Side-chain edits in a minibinder against a RelE/ParE family toxin

The target was a type II toxin-antitoxin system RelE/ParE family toxin from Roseovarius: MADPLWSARALASLTAQDDYLRPLNPAAADAVLSEIARLVALIADFPEMGRRIDGTGLRYHVTARYRYRVIYRVRGDRVEIVEVLHPRRG

The starting binder had 90 residues: MELKIGKKETKEGITAYLKVGDKEVEASIKKSIIKKLGVKEVDLEDVEEYLKELAKKVSKLADIIVILAFLKPGKKEFLEKLKEVFEIEQ

Folding the sequences together gives this model.
């Protein structure tokens, strides 16, 4: 499987979330990024594992501990990480 | 009303910003995030959508800016047209 393609928006979202969390809890900030990295690697190996988002061509999966939502699409033989959303408001 | 668009590159990463009058929206991508996630490839096709979202947060006229900014001729022509519409100096 080819390496995942990352959208600039997803990287900017993660940067903003890391800037907020890291001063408050550096260990949690590291754990969040590690969880996301592991989930993205798994998605690259098993692109159909995420739930479909109706009518969009997108899929998503949630990290186990911190519940970040990784939104992606399958593009031929690779996946594109479109957005990563913080688990806010329930 | 004053409009400014900019980019700043440092050792820590890249920050893009958009100012309209007294309001500013910015987004950044940290090199530490790139490294931690093992990012090897970034999708630049979403730059257009990213600029649209930034512009909407700053001004209702942002929809007009976004439409003009994404004319298909190319990125060079796009930037020149943007300067014309908003009288931005190089």

The site comprised a target loop from D3 to S7, helical residues from A8 to R22 and D30 to A37, and strand residue R78. Binder I29, I33 and L37 covered a largely hydrophobic surface that included target W6, L11 and L33. Binder E41 and D43 formed backbone hydrogen bonds with target W6, while salt bridges joined binder K30 to target D18 and D19, binder E41 to target R78, and binder E53 to target R9.

All structures and effects on binding were computed, and none was tested by experiment. Each mutant carried edits to the binder and was compared with the baseline, the best design up to that point.

The first mutant combined G13K in strand 2 with A27V in strand 3, and computed binding went up. Glycine had made no lasting target contact, whereas lysine formed a salt bridge with target D19. Valine, like alanine, only grazed target A12. The new charge pair was a plausible cause, although neither edit was isolated and other contacts shifted too. Both edits entered the baseline.

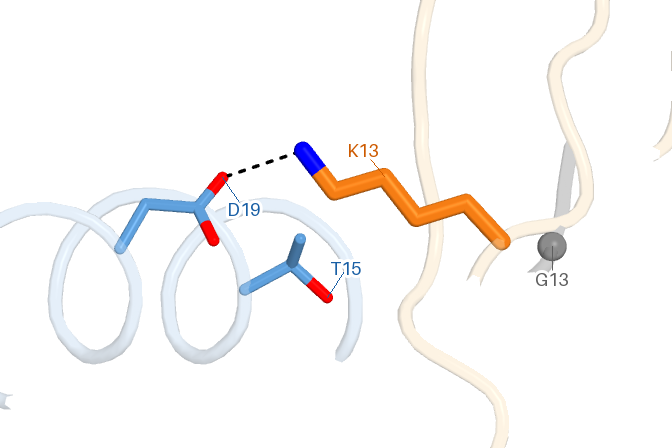
G13K near target T15 and D19, with the old side chain gray, the new one orange and target residues blue. Throughout, dashed lines are the polar contacts of just the one model drawn; the text goes by what most predictions agree on, which may be fewer bonds.

Together, K36N, K40T and Y50R were predicted to weaken binding. In helix 1, binder N36 lost the lysine's salt bridge to target D30, and in the following loop T40 replaced a salt bridge to target D3 with a hydrogen bond. In helix 2, R50 gave up the tyrosine's packing against target R9 and A12. Any of these losses could have mattered, and the edits were dropped.

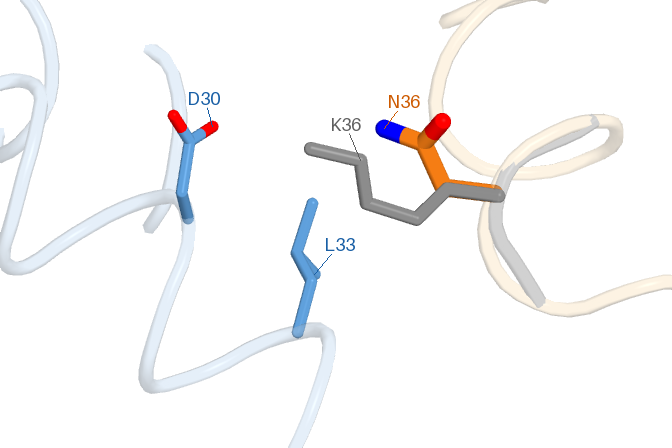
K36N beside target D30 and L33.

With P73K alone, in helix 3, the modelled interface improved. Neither proline nor lysine made a persistent target contact. A hydrogen bond appeared between binder K36 and target S34, but the contacts offered no direct explanation for the gain. The edit was kept.

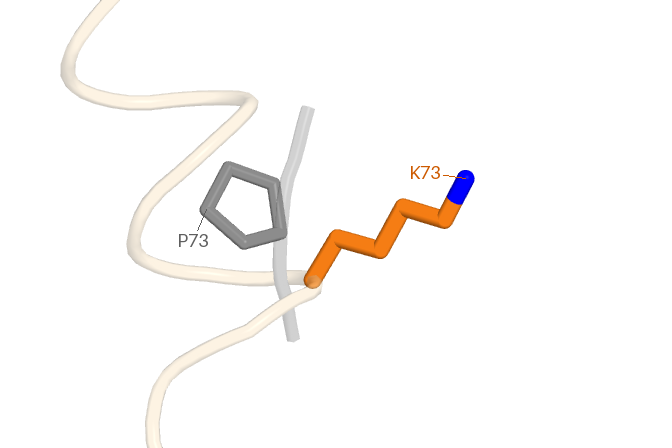
P73K, with no target residue close enough to be drawn.

A mutant carrying S28G, K40Q and D46S was predicted to bind better. In helix 2, binder S46 lay against target S7, as the aspartate had, and added a hydrogen bond to the backbone of target A8. A small, neutral hydroxyl may have suited this spot better than a carboxylate, though its effect was not isolated. Binder G28 remained marginal to the interface, and Q40 made fuller contact with target D3. All three edits were carried forward.

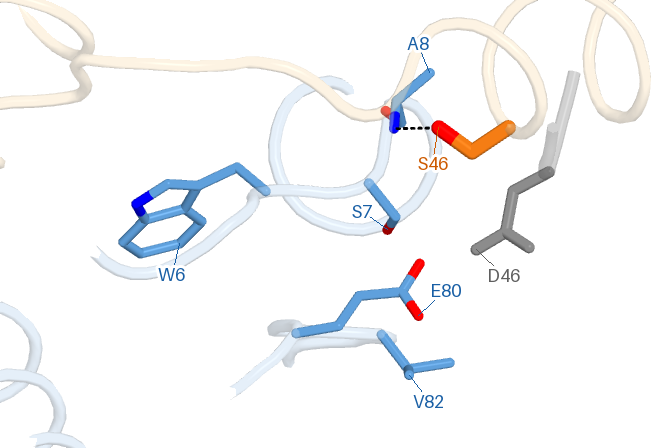
D46S with target W6, S7, A8, E80 and V82.

Computed binding went down with K36Q, Q40M and E41Y. Binder positions 36 and 40 still touched target L33 and D3, respectively. In the binder loop, Y41 preserved the backbone hydrogen bond to target W6, but could only lie against target R78, where glutamate had formed a salt bridge. That lost charge pair was a likely contributor. The baseline stood.

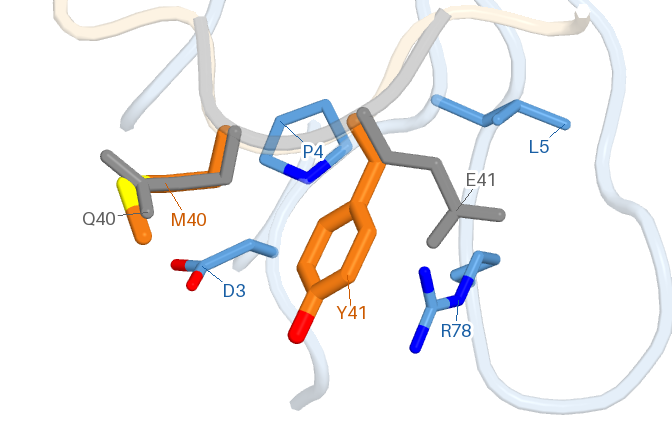
E41Y and Q40M near target D3, P4, L5 and R78.

The combination of K13G, I29Q and S46D was far less likely to bind, by the model. The binder could not be placed reliably, so its new contacts were unknown. In the baseline, binder K13 had paired with target D19, I29 had covered target L11, and S46 had bonded to the backbone of target A8. Disturbing these together may have undermined the interface, and the mutant was discarded.

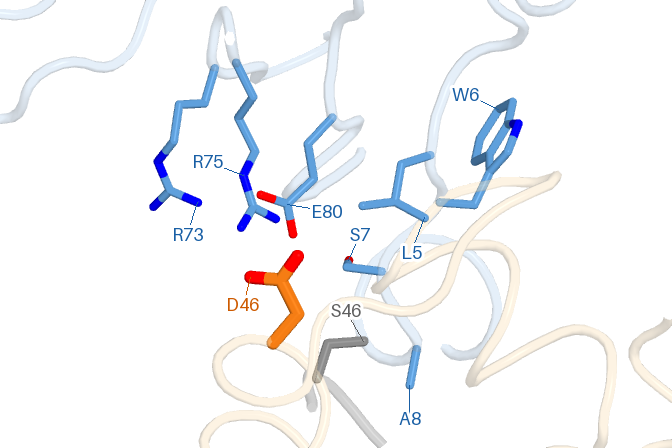
S46D laid onto the baseline pose, near target residues including W6, S7, A8 and E80.

The edits D22E, Q40K and L61P were predicted to strengthen binding. Binder position 22, in a loop, and position 61, in helix 3, had no stable target contact before or after. The restored K40 touched target D3, as glutamine had. Lysine could complement that acidic residue, but the contacts did not explain the result. This mutant became the baseline.

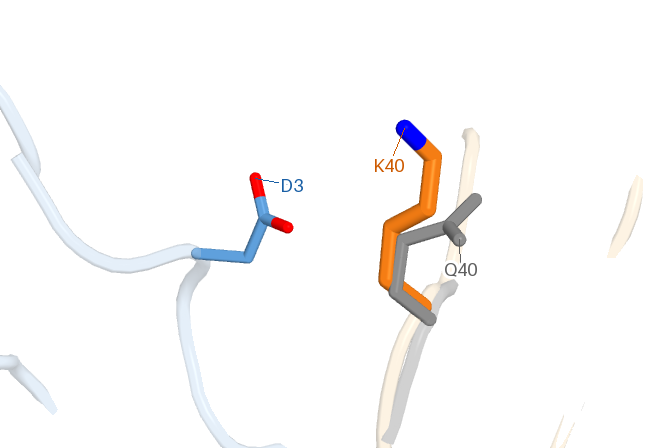
Q40K beside target D3.

With G28L, S46A and E53D, the modelled interface deteriorated sharply. Binder A46, lacking a hydroxyl, lost both the hydrogen bond to target A8 and the contact with target S7. Binder L28 only brushed target A12 and T15 despite its bulk, and D53 retained the salt bridge to target R9. Losing the serine was the most visible cost, though perhaps not the only one. None of the edits was kept.

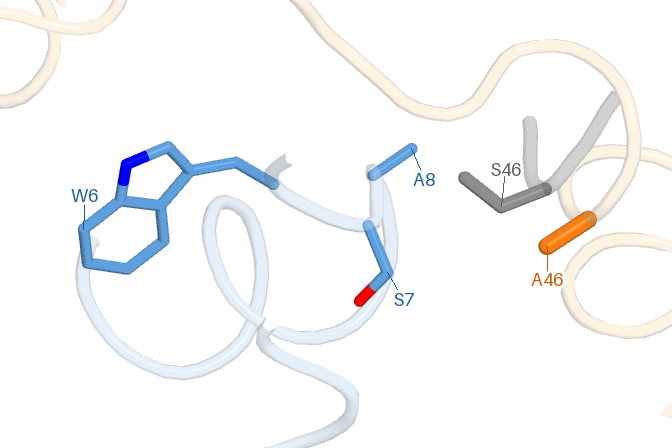
S46A with target W6, S7 and A8.

Pairing E41F with S46W sent computed binding down steeply. Binder F41 touched target D3 and L5 but could not form the salt bridge to target R78. The bulky W46 leaned on target R9 in place of the serine's contacts with target S7 and A8, and binder E53 lost its pairing with that arginine. Aromatic packing apparently did not repay the lost polar interactions, and the baseline was retained.

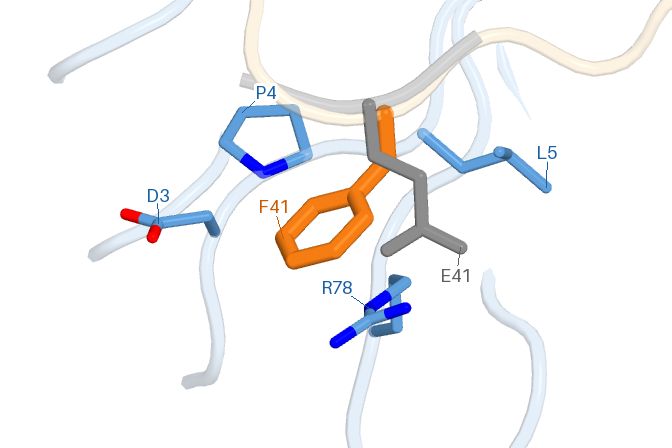
E41F near target D3, P4, L5 and R78.

The mutant with E24Y, E41Y and Y50F was predicted to bind worse. Binder position 24, in strand 3, stayed out of the interface, and F50 preserved the tyrosine's contacts with target R9 and A12. Binder Y41 again lacked the salt bridge to target R78, which supported a role for the glutamate without proving it. The edits were set aside.

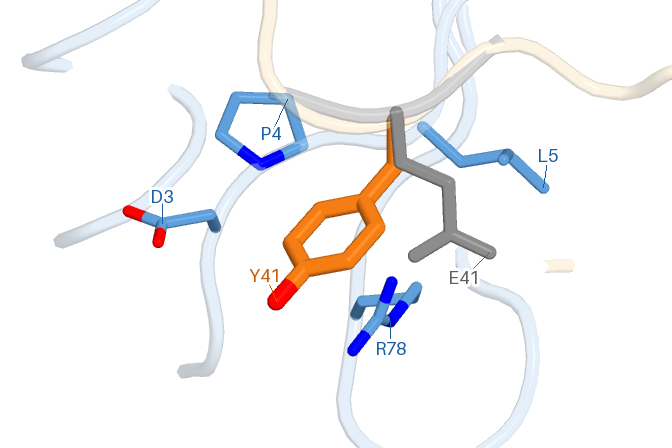
E41Y with target D3, P4, L5 and R78.

The single reversion G28S made the design more likely to bind, by the model. Both residues merely skimmed target A12 and T15, so contacts did not account for the gain. Serine may have steadied strand 3, since glycine generally favors strands less. The edit was kept, and it suggested that S28G had earlier been carried along by its companions.

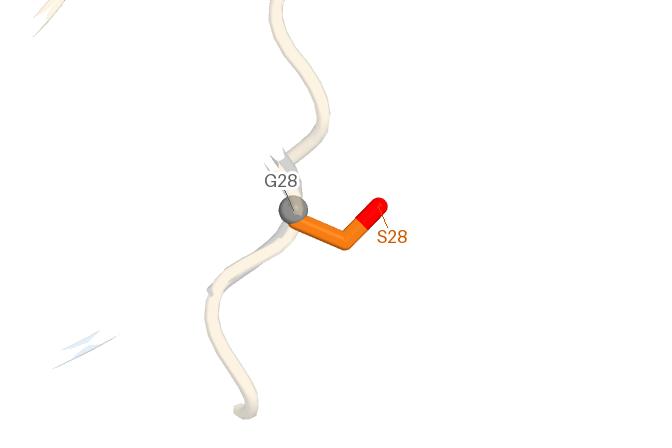
G28S, with no target residue near enough to be shown.

K13Y left computed binding about the same. Tyrosine replaced the salt bridge to target D19 with a hydrogen bond and laid its ring against target T15 and D19. The two ways of engaging the aspartate seemed roughly equivalent, so a positive charge did not appear essential here. The baseline kept K13.

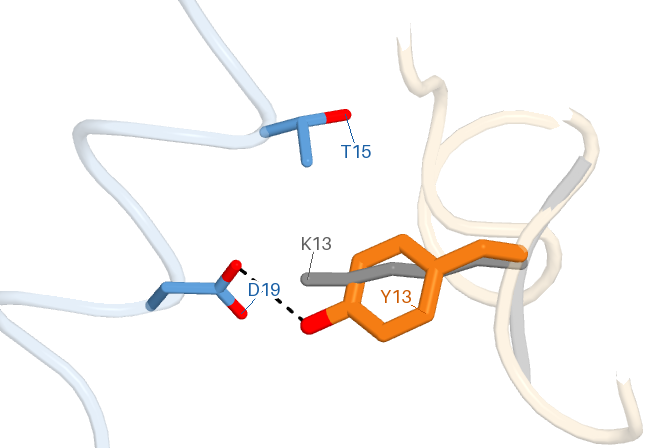
K13Y beside target T15 and D19.

Introducing K30R, D43Y and E53R was predicted to weaken binding greatly. Binder R30 preserved the salt bridges to target D18 and D19. The charge reversal at binder position 53 removed its pairing with target R9, which binder E49 took over. Binder Y43 spread across target L5, W6, S7 and E80, while binder S46 lost its hold on target S7 and A8. The ring may therefore have gained contacts at its neighbor's expense. The baseline was unchanged.

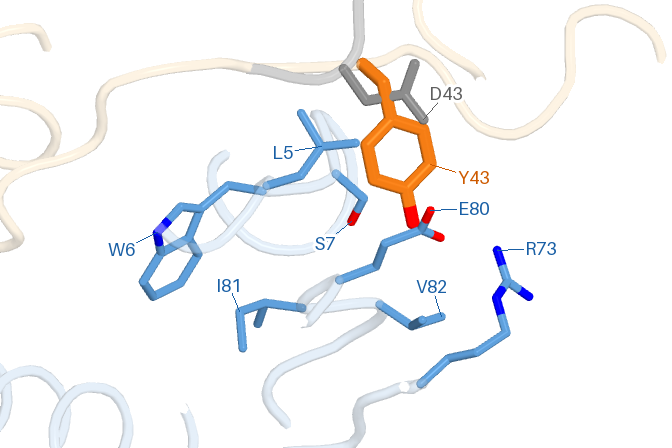
D43Y among target residues including L5, W6, S7 and E80.

I33R, alone in helix 1, made the modelled interface deteriorate severely. Isoleucine had nestled against target L14, T15, D18 and L33. Arginine lost the contact with target L14 and formed salt bridges with target D18 and D19. Meanwhile, binder K13 lost its pairing with target D19, and binder K30 its hydrogen bond to target T15. The arginine probably sacrificed hydrophobic packing to compete for charges that already had partners. It was not kept.

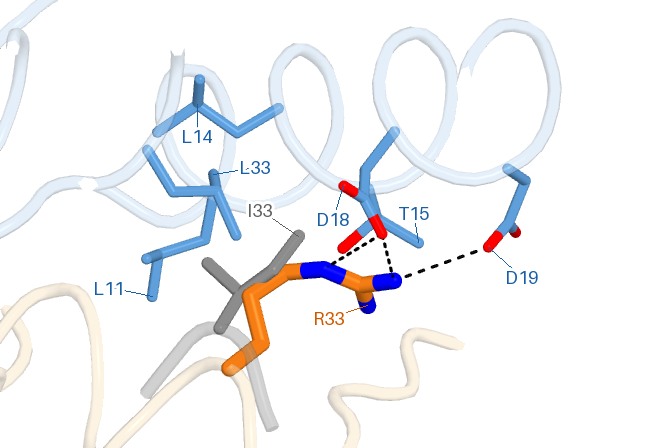
I33R with target L11, L14, T15, D18, D19 and L33.

A mutant bearing I33Q and E41V was predicted to bind much worse. Binder Q33 made hydrogen bonds to target T15 and the backbone of target L14, but no longer reached target L33, and binder K30 again let go of target T15. Binder V41 forfeited the salt bridge to target R78. Either edit could have been costly, and both were dropped.

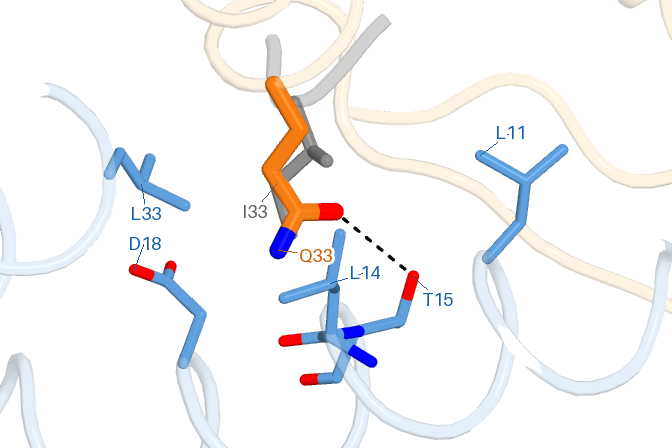
I33Q near target L11, L14, T15, D18 and L33.

With I33L and K36Y, computed binding went down markedly. Leucine touched the same target residues as isoleucine, while tyrosine extended from target L33 to S34 and A37. However, binder L37 lost contact with target L33 and I36, and binder E41 lost its backbone hydrogen bond to target W6. The altered branching or the larger ring may have disturbed the seating of helix 1. The baseline stood.

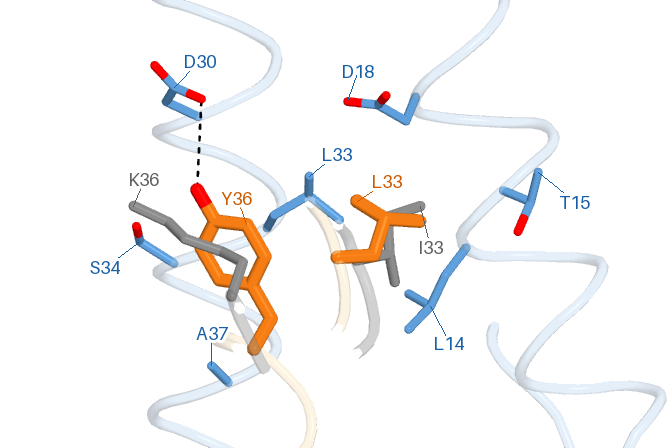
I33L and K36Y with target residues including L14, D18, L33, S34 and A37.

K30L and E53A together left the design less likely to bind, by the model. In strand 3, binder L30 kept the backbone hydrogen bond to target T15 but lost the salt bridges to target D18 and D19. Binder A53 no longer engaged target R9. Charge pairing probably mattered at one or both positions, and neither edit was adopted.

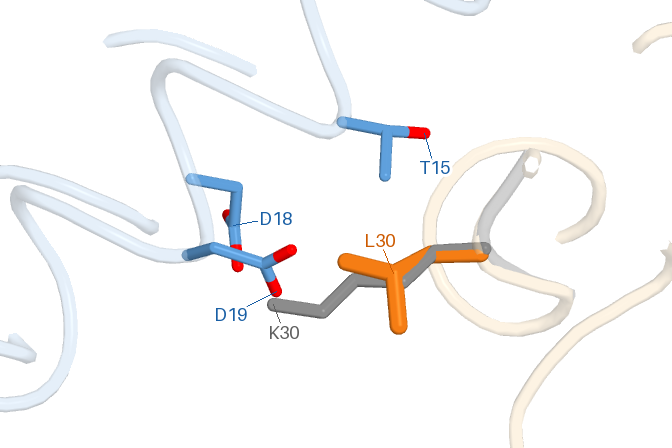
K30L beside target T15, D18 and D19.

The single edit I29F, in strand 3, was predicted to weaken binding substantially. Phenylalanine retained the isoleucine's contacts with target A8 and L11 and added target A12, yet binder L37 parted from target L33. The ring may have been too large to let the surrounding surfaces fit together. The baseline kept I29.

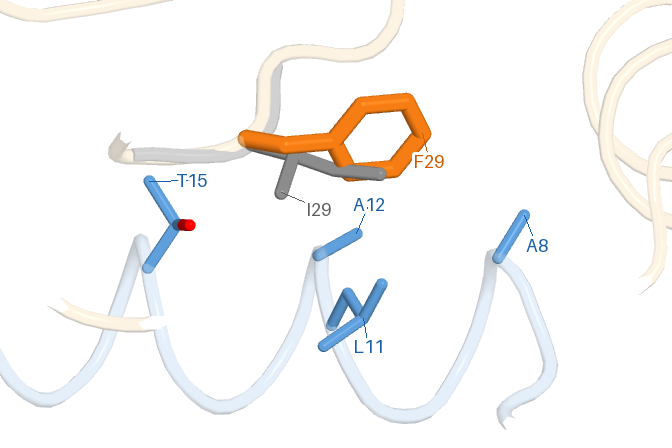
I29F with target A8, L11, A12 and T15.

The best design overall was the baseline established by G28S, which was predicted to bind far better than the start. It carried G13K, D22E, A27V, D46S, L61P and P73K, with binder positions 28 and 40 back at their original residues.

Its sequence was: MELKIGKKETKEKITAYLKVGEKEVEVSIKKSIIKKLGVKEVDLESVEEYLKELAKKVSKPADIIVILAFLKKGKKEFLEKLKEVFEIEQ

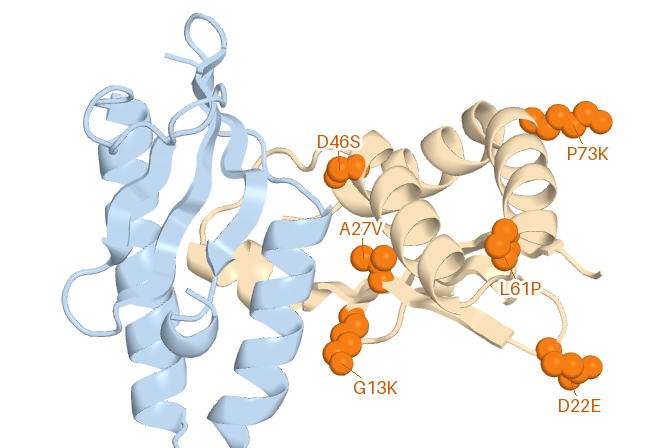
The final complex, with the target pale blue, the binder pale orange and side chains that differ from the start as orange spheres.

Against this target, the predictions favored a closely fitted hydrophobic center, with binder I29 against target A8 and L11, I33 against target L14 and L33, and the unedited L37 against target W6, L33, I36 and A37. Beside it, they favored a binder loop paired through its backbone with target W6, followed by a small hydrogen-bonding residue, S46, at the backbone of target A8. Around the edge, they favored complementary charges: binder K30 for target D18 and D19, E41 for target R78, and E53 for target R9. Support for these charged residues and for S46 came only from combined edits. Lysine and tyrosine served about equally at binder position 13, while S28 and K73 helped with little or no target contact.

The predictions argued against an aromatic ring at binder position 29, a charged or polar residue at 33, and loss of the acid at 41 or the serine at 46. Even leucine at 33 fared poorly when paired with tyrosine at 36. In the models, larger side chains often gained contacts of their own while their neighbors lost theirs, and such trades were best avoided.